Designing a minibinder against a GIY-YIG nuclease family protein

The surface we are covering belongs to a GIY-YIG nuclease family protein from Eubacteriales. It consists of a stretch of helix and the loop that follows it, with exposed aromatic rings and a proline, flanked by lysines and an arginine near the chain's end. Our binder is a three-helix protein of 71 residues. The structures and the changes in binding all come from computer prediction, and none has been measured at the bench.

The target sequence: MTERQKQLRDAYKAMKPPMGVYIFECLPTGKAYLGAAQDLRGRMNGTRFKLESGFYPCKSLLADWKQYGSEQFRIEVLETLAYDEKDEARTDYREDLEALRDLIAERYPEHEFLRT

The starting binder: MSEKYRKAAFEDLEDWLEENPGFSVKEVIEEMLDEIEKGIKKYKNKPGGKAFYNWFVQIREVLKEELKKYQ

Structure prediction before any mutation:
């Protein structure tokens, strides 16, 4: 595989990452930390790294992480959101992602939103 | 200074500003630096902590530079 072919393949893989709504659920308490992200994998992996380091701005989630440990959390994608096929140039899905998050939050009686 | 760490530091700053809406940018950077120094101390020479230590050192340098703008 040439360097040019590798660069093109990498650009296609990163062009439209899966986006949607994810959860960090603290199983001992039942509290759901719900987030929406246009790059689910990057957001969820980055969040785990920061929580393990002890450096994270959501104090409620960080406190639960420290008290119960990562193994007591359910960390999952709950729903994906499809990109707009009619507007391939569209780059901002924040409102759609937050609307989906809000709809999903109806399933979780105790929840807190993470930054979108 | 690496563009990767600069981007990461400013993304962290934005997150911290959103979680602390009553504080100035200067105040939030100072709080982040306090927590980062705790992280550096915690992970210095800790087995398995090298990635966290290196991350904290790099993010600290970016935020210290940014803080100079508010002197």
């Amino acid at each position: 595989m040439t360097e040019r072919q590798k660069q093109l393949r990498d650009a296609y893989k990163a062009m439209k990452p899966p986006m949607g709504v994810y959860i960090f659920e603290c199983l001992p308490t039942g509290k759901a930390y719900l987030g929406a992200a246009q790059d689910l994998r990057g957001r969820m992996n980055g969040t785990r790294f920061k929580l393990e380091s002890g450096f994270y701005p959501c104090k409620s989630l960080l406190a639960d992480w420290k008290q119960y440990g990562s193994e007591q959390f359910r960390i999952e994608v709950l729903e994906t959101l499809a990109y707009d096929e009619k507007d391939e140039a569209r780059t901002d899905y924040r409102e759609d992602l937050e609307a989906l998050r809000d709809l999903i939050a109806e399933r979780y009686p105790e929840h807190e939103f993470l930054r979108t | 200074m690496s563009e990767k760490y600069r981007k990461a530091a400013f993304e962290d700053l934005e997150d911290w500003l959103e979680e602390n809406p009553g504080f100035s940018v200067k105040e939030v950077i100072e709080e982040m630096l306090d927590e980062i120094e705790k992280g550096i101390k915690k992970y210095k020479n800790k087995p398995g902590g090298k990635a966290f230590y290196n991350w904290f050192v790099q993010i600290r340098e970016v935020l210290k530079e940014e803080l100079k703008k508010y002197q």

On the binder's first helix, Asp12 and Asp15 form salt bridges with target Lys50, Asp15 also reaches target Arg115, and Trp16 lies against target Phe55, Tyr56 and Pro57. The second helix brings Met32, Glu35 and Ile36 to target Phe55. The third sets Phe52, Trp55 and Phe56 along target Phe49, Glu52, Ser53 and Phe55. Each step mutates the parent, meaning the best binder so far, and is compared with it.

We begin with D12Y/E31F, and predicted affinity falls steeply. In the parent, Asp12 pairs with target Lys50 and Glu31 with target Lys59, and aromatic rings cannot replace those salt bridges. The variant has no reliable pose, so we cannot see what the rings do or tell which mutation costs more.

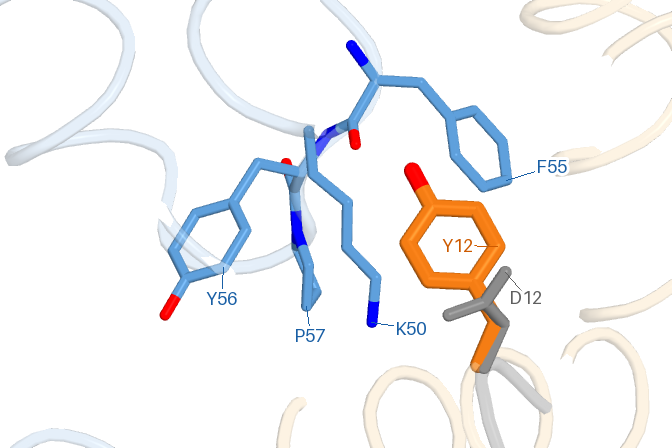
D12Y, with the variant laid onto the parent's pose near target Lys50, Phe55, Tyr56 and Pro57; the old side chain is gray, the new one orange and the target's residues blue. These views use one predicted model apiece and draw its polar contacts as dashes; some don't hold up in repeat predictions, and the text doesn't count them.

D12E/W16F comes out far behind in the prediction, with no trustworthy placement on the target. Both mutations look conservative. But glutamate lengthens the side chain that meets target Lys50, and phenylalanine offers less ring surface than tryptophan to target Phe55, Tyr56 and Pro57. Either could spoil a close fit.

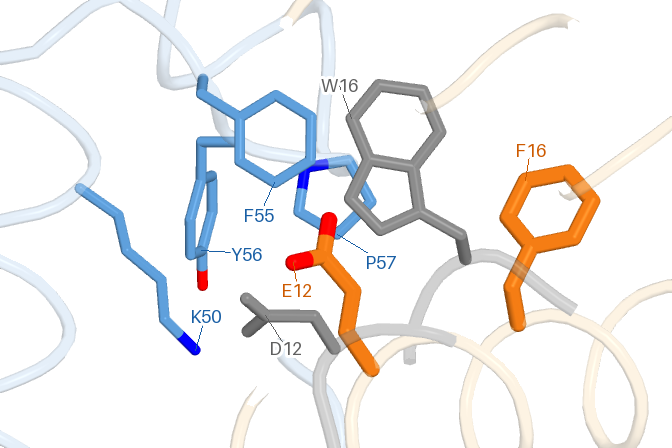
W16F and D12E, overlaid on the parent's pose, with target Lys50, Phe55, Tyr56 and Pro57.

With E19Y, predicted affinity rises. Binder Glu19 rests on target Pro57 and Cys58, which have no positive charge to offer it. Tyrosine keeps those contacts and adds a hydrogen bond to the backbone of target Arg115. A ring probably suits the proline better, while the side chain remains able to hydrogen bond. Tyr19 is carried forward.

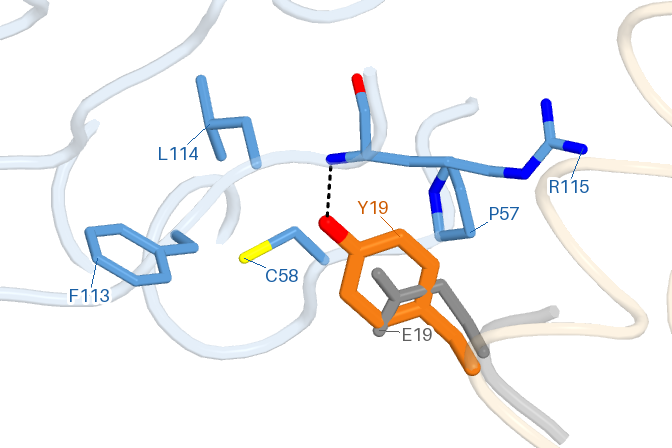
E19Y among target Pro57, Cys58, Phe113, Leu114 and Arg115.

Next is E14M/F52M, which lands well behind the parent in the prediction. Binder Glu14 has a salt bridge with target Arg115 in this parent, whereas methionine is left with a backbone hydrogen bond. At binder position 52, methionine still touches target Phe49 and Ser53 but loses Glu52. The missing charge pair is a plausible cause, though the mutations are not separated.

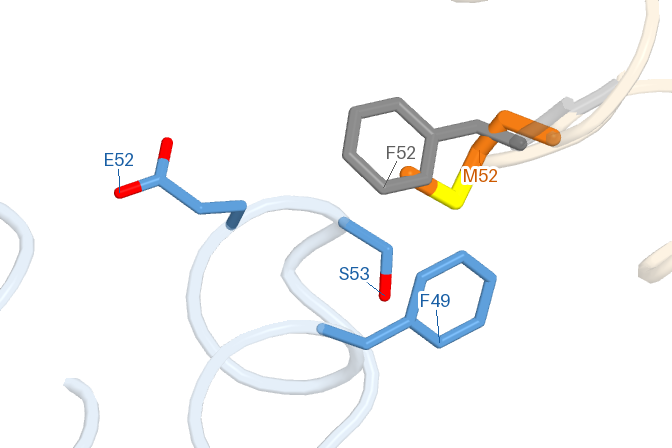
F52M beside target Phe49, Glu52 and Ser53.

D15Y/M32V lowers predicted affinity sharply and leaves the pose uncertain. Tyrosine removes the acid that pairs with target Arg115, and short, branched valine may not reach target Phe55 as methionine does. Both a charged and a nonpolar contact are at risk.

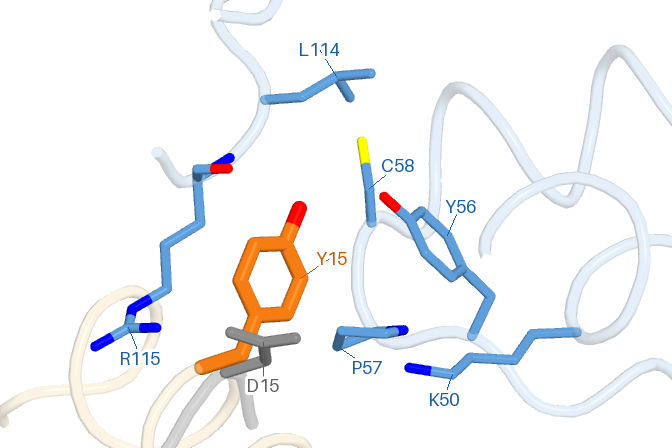
D15Y, superimposed on the parent's pose, with target Lys50, Tyr56, Pro57, Cys58, Leu114 and Arg115.

D15E/I59L comes out ahead in the prediction. In the parent, Asp15 engages only target Arg115. The longer glutamate makes its salt bridge with target Lys50 instead, while lying against Pro57 and Arg115. Binder Ile59 has no consistent contact, but leucine, branching farther from the backbone, reaches target Phe55. Nearby, binder Trp55 picks up target Ser53, and binder Asp12 slips off target Phe55. Better reach could explain a gain at either mutated position, and both mutations enter the parent.

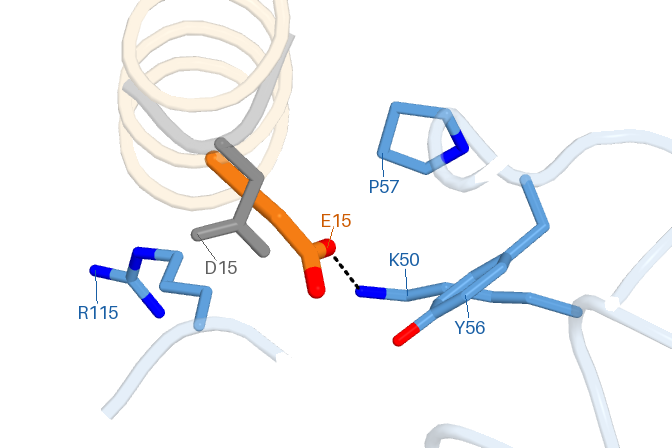
D15E with target Lys50, Tyr56, Pro57 and Arg115.

For E18G/F52Y, predicted affinity holds level. Glycine gives up nearly all of Glu18's contact with target Arg115, and binder Glu15 stops packing on that arginine too. Tyr52 covers target Phe49, Glu52 and Ser53 just as phenylalanine does. Glu18's packing seems to be worth little, and the parent stays.

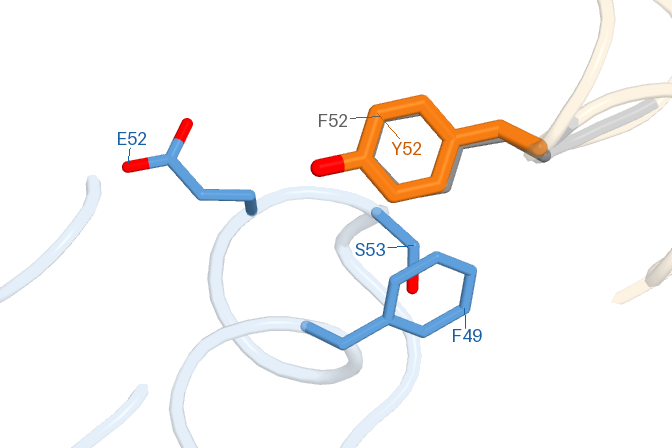
F52Y against target Phe49, Glu52 and Ser53.

D12E/M32R brings a large fall in predicted affinity, and the binder finds no dependable pose. Arginine puts a charge where Met32 gives target Phe55 a nonpolar neighbor. Glutamate at binder position 12 has now appeared in two badly weakened predictions, but each time with a companion that could be responsible.

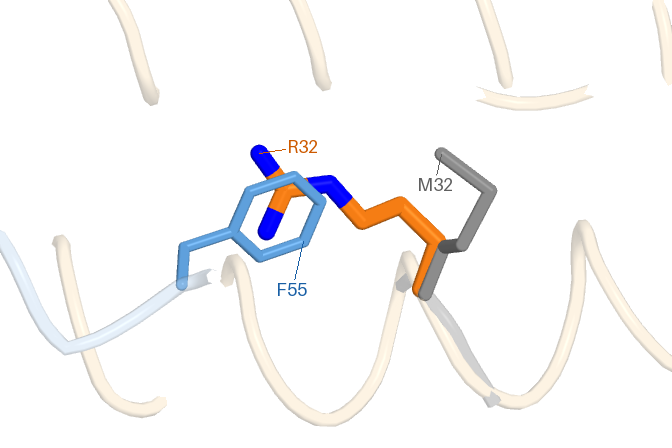
M32R next to target Phe55, with the variant placed on the parent's pose.

The prediction puts E18D/W55F ahead. Glu18 merely lies against target Arg115, while the shorter aspartate also forms a salt bridge with it, presumably because its carboxylate is better placed. The binder's new Phe55 keeps tryptophan's contacts with target Phe49, Lys50 and Phe55, letting go of Ser53. Binder Glu15 also gains a hydrogen bond to target Tyr56. We keep both mutations, so the parent now carries Glu15, Asp18, Tyr19, Phe55 and Leu59.

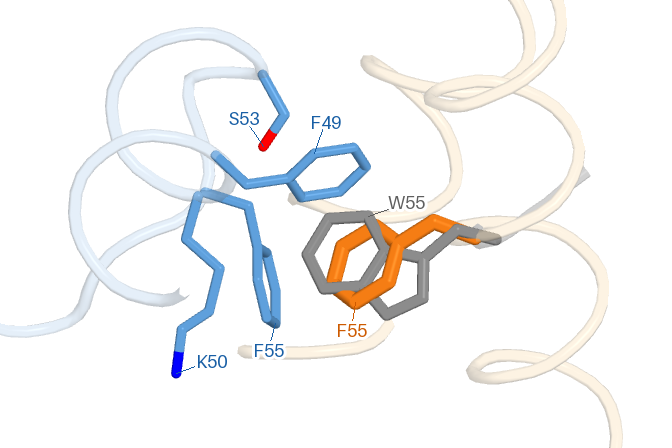
W55F with target Phe49, Lys50, Ser53 and Phe55.

On its own, A51W lowers predicted affinity. Binder Ala51 touches target Phe49, and the much larger tryptophan finds no further partner. Meanwhile, binder Phe52 loses target Glu52, binder Phe55 loses target Lys50, and binder Glu15 loses its hydrogen bond to target Tyr56. The broad, rigid ring may be nudging its neighbors out of place.

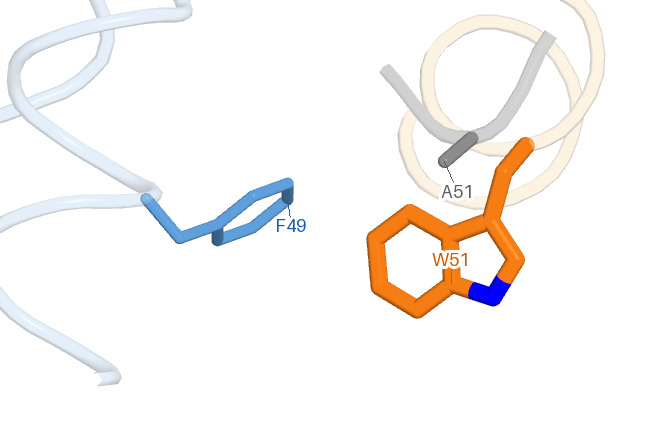
A51W beside target Phe49.

D12Q/A51W falls far behind in the prediction. Trp51 again sits on target Phe49, with similar losses around it, although binder Phe55 now loses target Phe49. Gln12 trades the salt bridge to target Lys50 for contact with target Phe55. Since A51W alone is less damaging, the extra cost probably comes from glutamine's failure to hold that lysine.

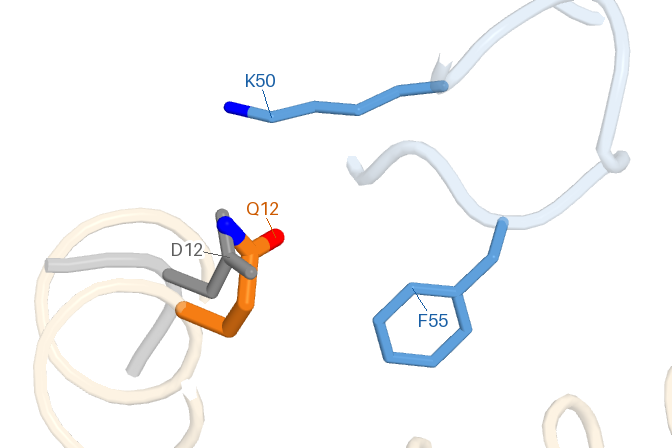
D12Q with target Lys50 and Phe55.

When we make E31R/F56M, predicted affinity drops a long way. Binder Glu31 by now only grazes target Lys59, and arginine makes no lasting contact, though it could be repelled by that lysine. Binder Phe56 spans target Ser53 and Phe55, whereas methionine keeps only the latter. Losing a flat ring in the middle of the interface may be the larger problem.

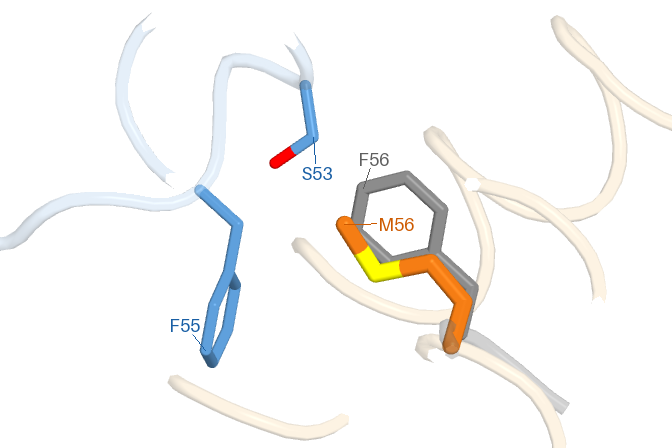
F56M near target Ser53 and Phe55.

E15P/W16R also trails far behind in the prediction, without a credible pose. Proline removes Glu15's salt bridge to target Lys50 and its hydrogen bond to target Tyr56, and it tends to break helices. Arginine replaces the ring that covers target Phe55, Tyr56 and Pro57, bringing positive charge toward an already basic region.

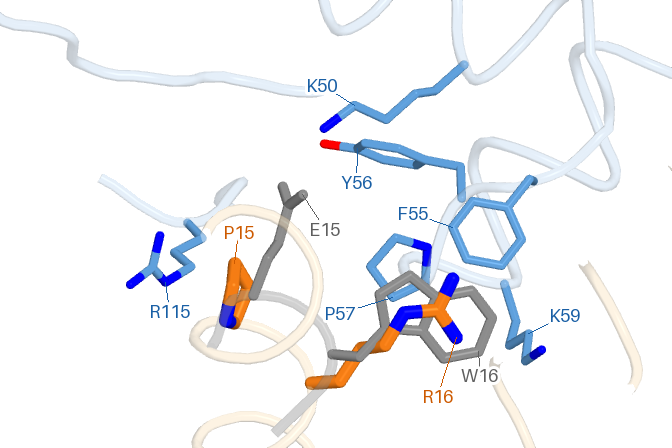
W16R and E15P, laid onto the parent's pose, with target Lys50, Phe55, Tyr56, Pro57, Lys59 and Arg115.

E31K/A51R makes no real difference to predicted affinity, so the parent is unchanged. Lys31 has no stable partner, Arg51 touches target Phe49 as alanine does, and binder Tyr19 loses its packing against target Arg115. Flexible arginine apparently fits where tryptophan struggles. Position 31 also tolerates a positive charge here, which shifts suspicion in the earlier E31R/F56M pair toward F56M.

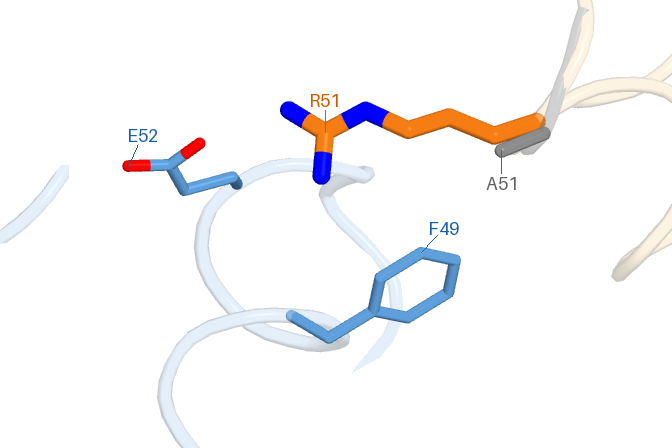
A51R with target Phe49 and Glu52.

The single mutation E15K sends predicted affinity far down, and no convincing pose remains. In the parent, Glu15 sits between target Lys50 and Arg115 and touches Tyr56 and Pro57. Lysine puts a positive charge between two others, so repulsion is the natural reading.

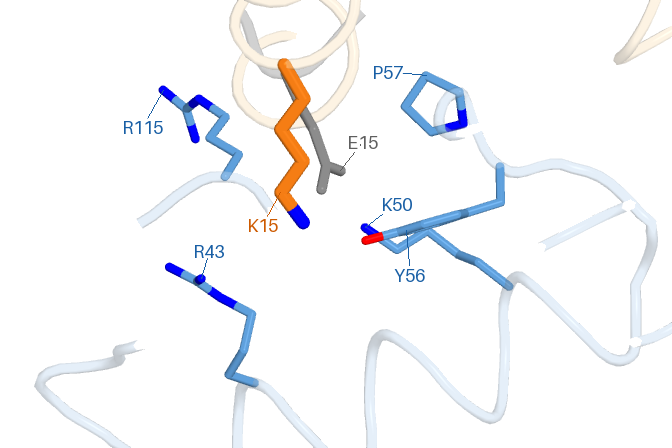
E15K, overlaid on the parent's pose, among target Arg43, Lys50, Tyr56, Pro57 and Arg115.

E15H/L59Y comes out behind in the prediction. His15 keeps contact with target Arg115 but loses Lys50, Tyr56 and Pro57. Tyr59 touches target Phe55 as leucine does. Binder Asp12 now packs against target Lys50, and binder Tyr19 stops packing against target Arg115. The result fits a preference for an acid at position 15, although Tyr59 may share the blame.

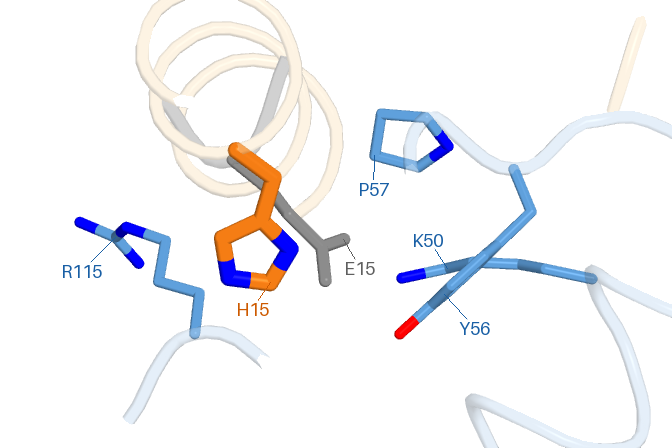
E15H with target Lys50, Tyr56, Pro57 and Arg115.

F55W, which restores the binder's original tryptophan, leaves predicted affinity about where it is. The larger ring regains target Ser53 and keeps target Phe49, Lys50 and Phe55, while binder Glu15 loses its hydrogen bond to target Tyr56. Either ring serves, which suggests that Asp18 supplies much of the gain from E18D/W55F. The parent keeps phenylalanine.

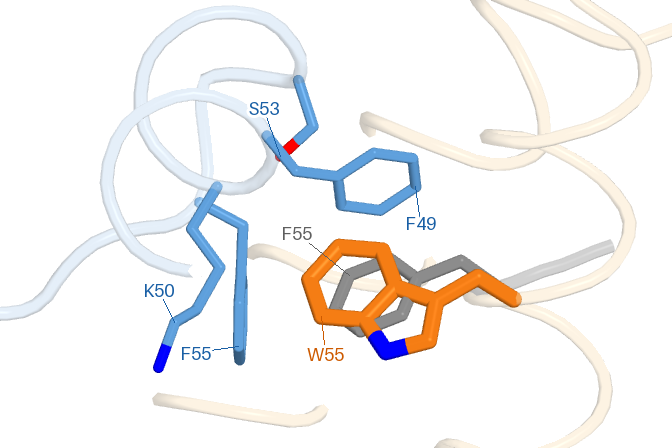
F55W against target Phe49, Lys50, Ser53 and Phe55.

With D12N/A51L, the prediction is a draw, and neither mutation is kept. Asn12 replaces the salt bridge to target Lys50 with a hydrogen bond and also touches target Phe55. Leu51 takes over alanine's contact with target Phe49, and binder Glu15 again loses its bond to target Tyr56. Asparagine is about the size of aspartate, so a short polar side chain that meets the lysine may matter more at position 12 than the charge itself.

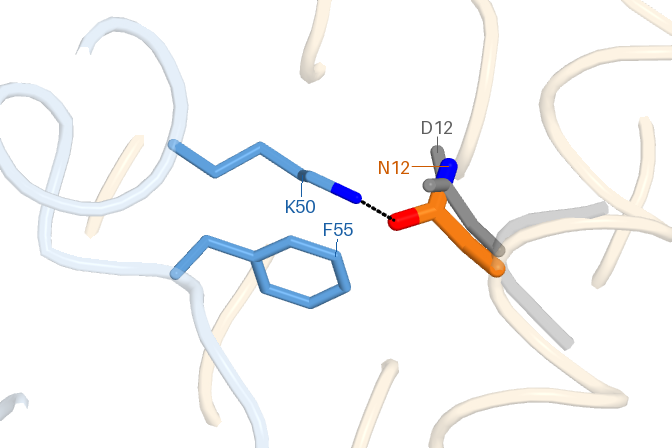
D12N beside target Lys50 and Phe55.

F52A leaves predicted affinity essentially unchanged, and the parent stands. Alanine keeps target Phe49 but gives up Glu52 and Ser53. Binder Lys42 gains a hydrogen bond to the backbone of target Glu52, and binder Phe56 reaches target Phe49, which may compensate. Yet binder Glu15 loses its bonds to target Lys50 and Tyr56, and binder Glu35 leaves target Phe55, so the contacts do not fully explain the tie. A dispensable ring here points toward E14M as the likelier culprit in E14M/F52M.

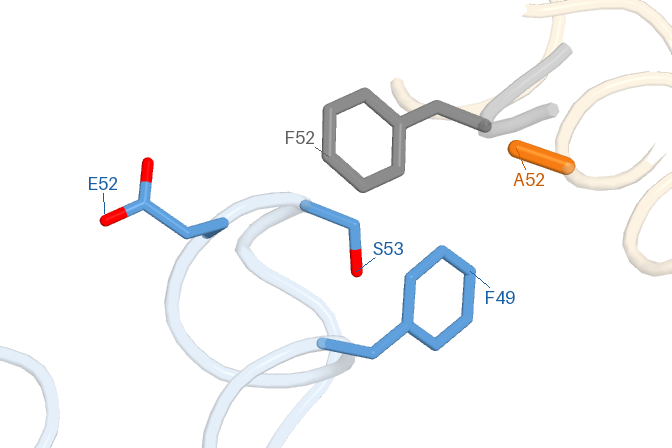
F52A with target Phe49, Glu52 and Ser53.

The best design overall is therefore the parent that emerges from E18D/W55F, carrying D15E/E18D/E19Y/W55F/I59L relative to the start. It comes out far ahead of the starting binder in the prediction, and its interface is modelled with confidence.

Its sequence: MSEKYRKAAFEDLEEWLDYNPGFSVKEVIEEMLDEIEKGIKKYKNKPGGKAFYNFFVQLREVLKEELKKYQ

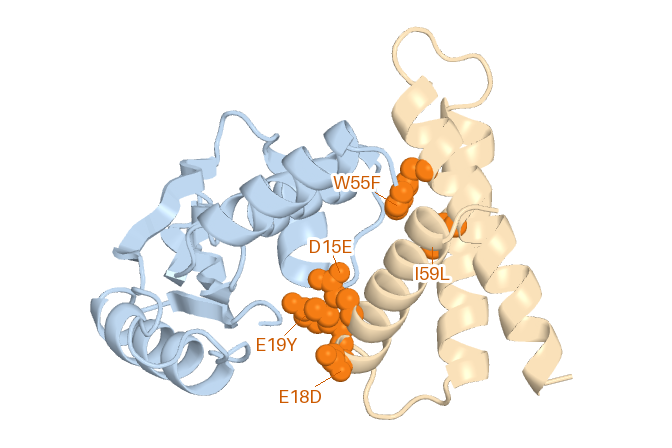
The whole final complex, with the target pale blue, the binder pale orange and the side chains that differ from the start as orange spheres.

What does this target want from a binder? The predictions favor acids on the first helix, facing target Lys50 and Arg115: glutamate at binder position 15, aspartate at 18 and, less directly shown, glutamate at 14. Position 12 does best with a short polar partner for target Lys50, either aspartate or asparagine. At 19, they favor tyrosine, which covers target Pro57 and Cys58 and bonds to the backbone of Arg115.

They also favor a nonpolar and aromatic surround for target Phe55, built from binder Trp16, Met32, Ile36, Phe56 and Leu59, with phenylalanine or tryptophan at binder position 55. The evidence for 16, 32, 56 and 59 comes from paired mutations, and Ile36 is supported only by its contact. Binder positions 31, 51 and 52 allow more freedom.

What the predictions disfavor most clearly is lysine at binder position 15 and tryptophan at 51. With less certainty, they also argue against other non-acidic residues at 15, longer side chains at 12, and smaller or charged replacements for binder Trp16, Met32 and Phe56.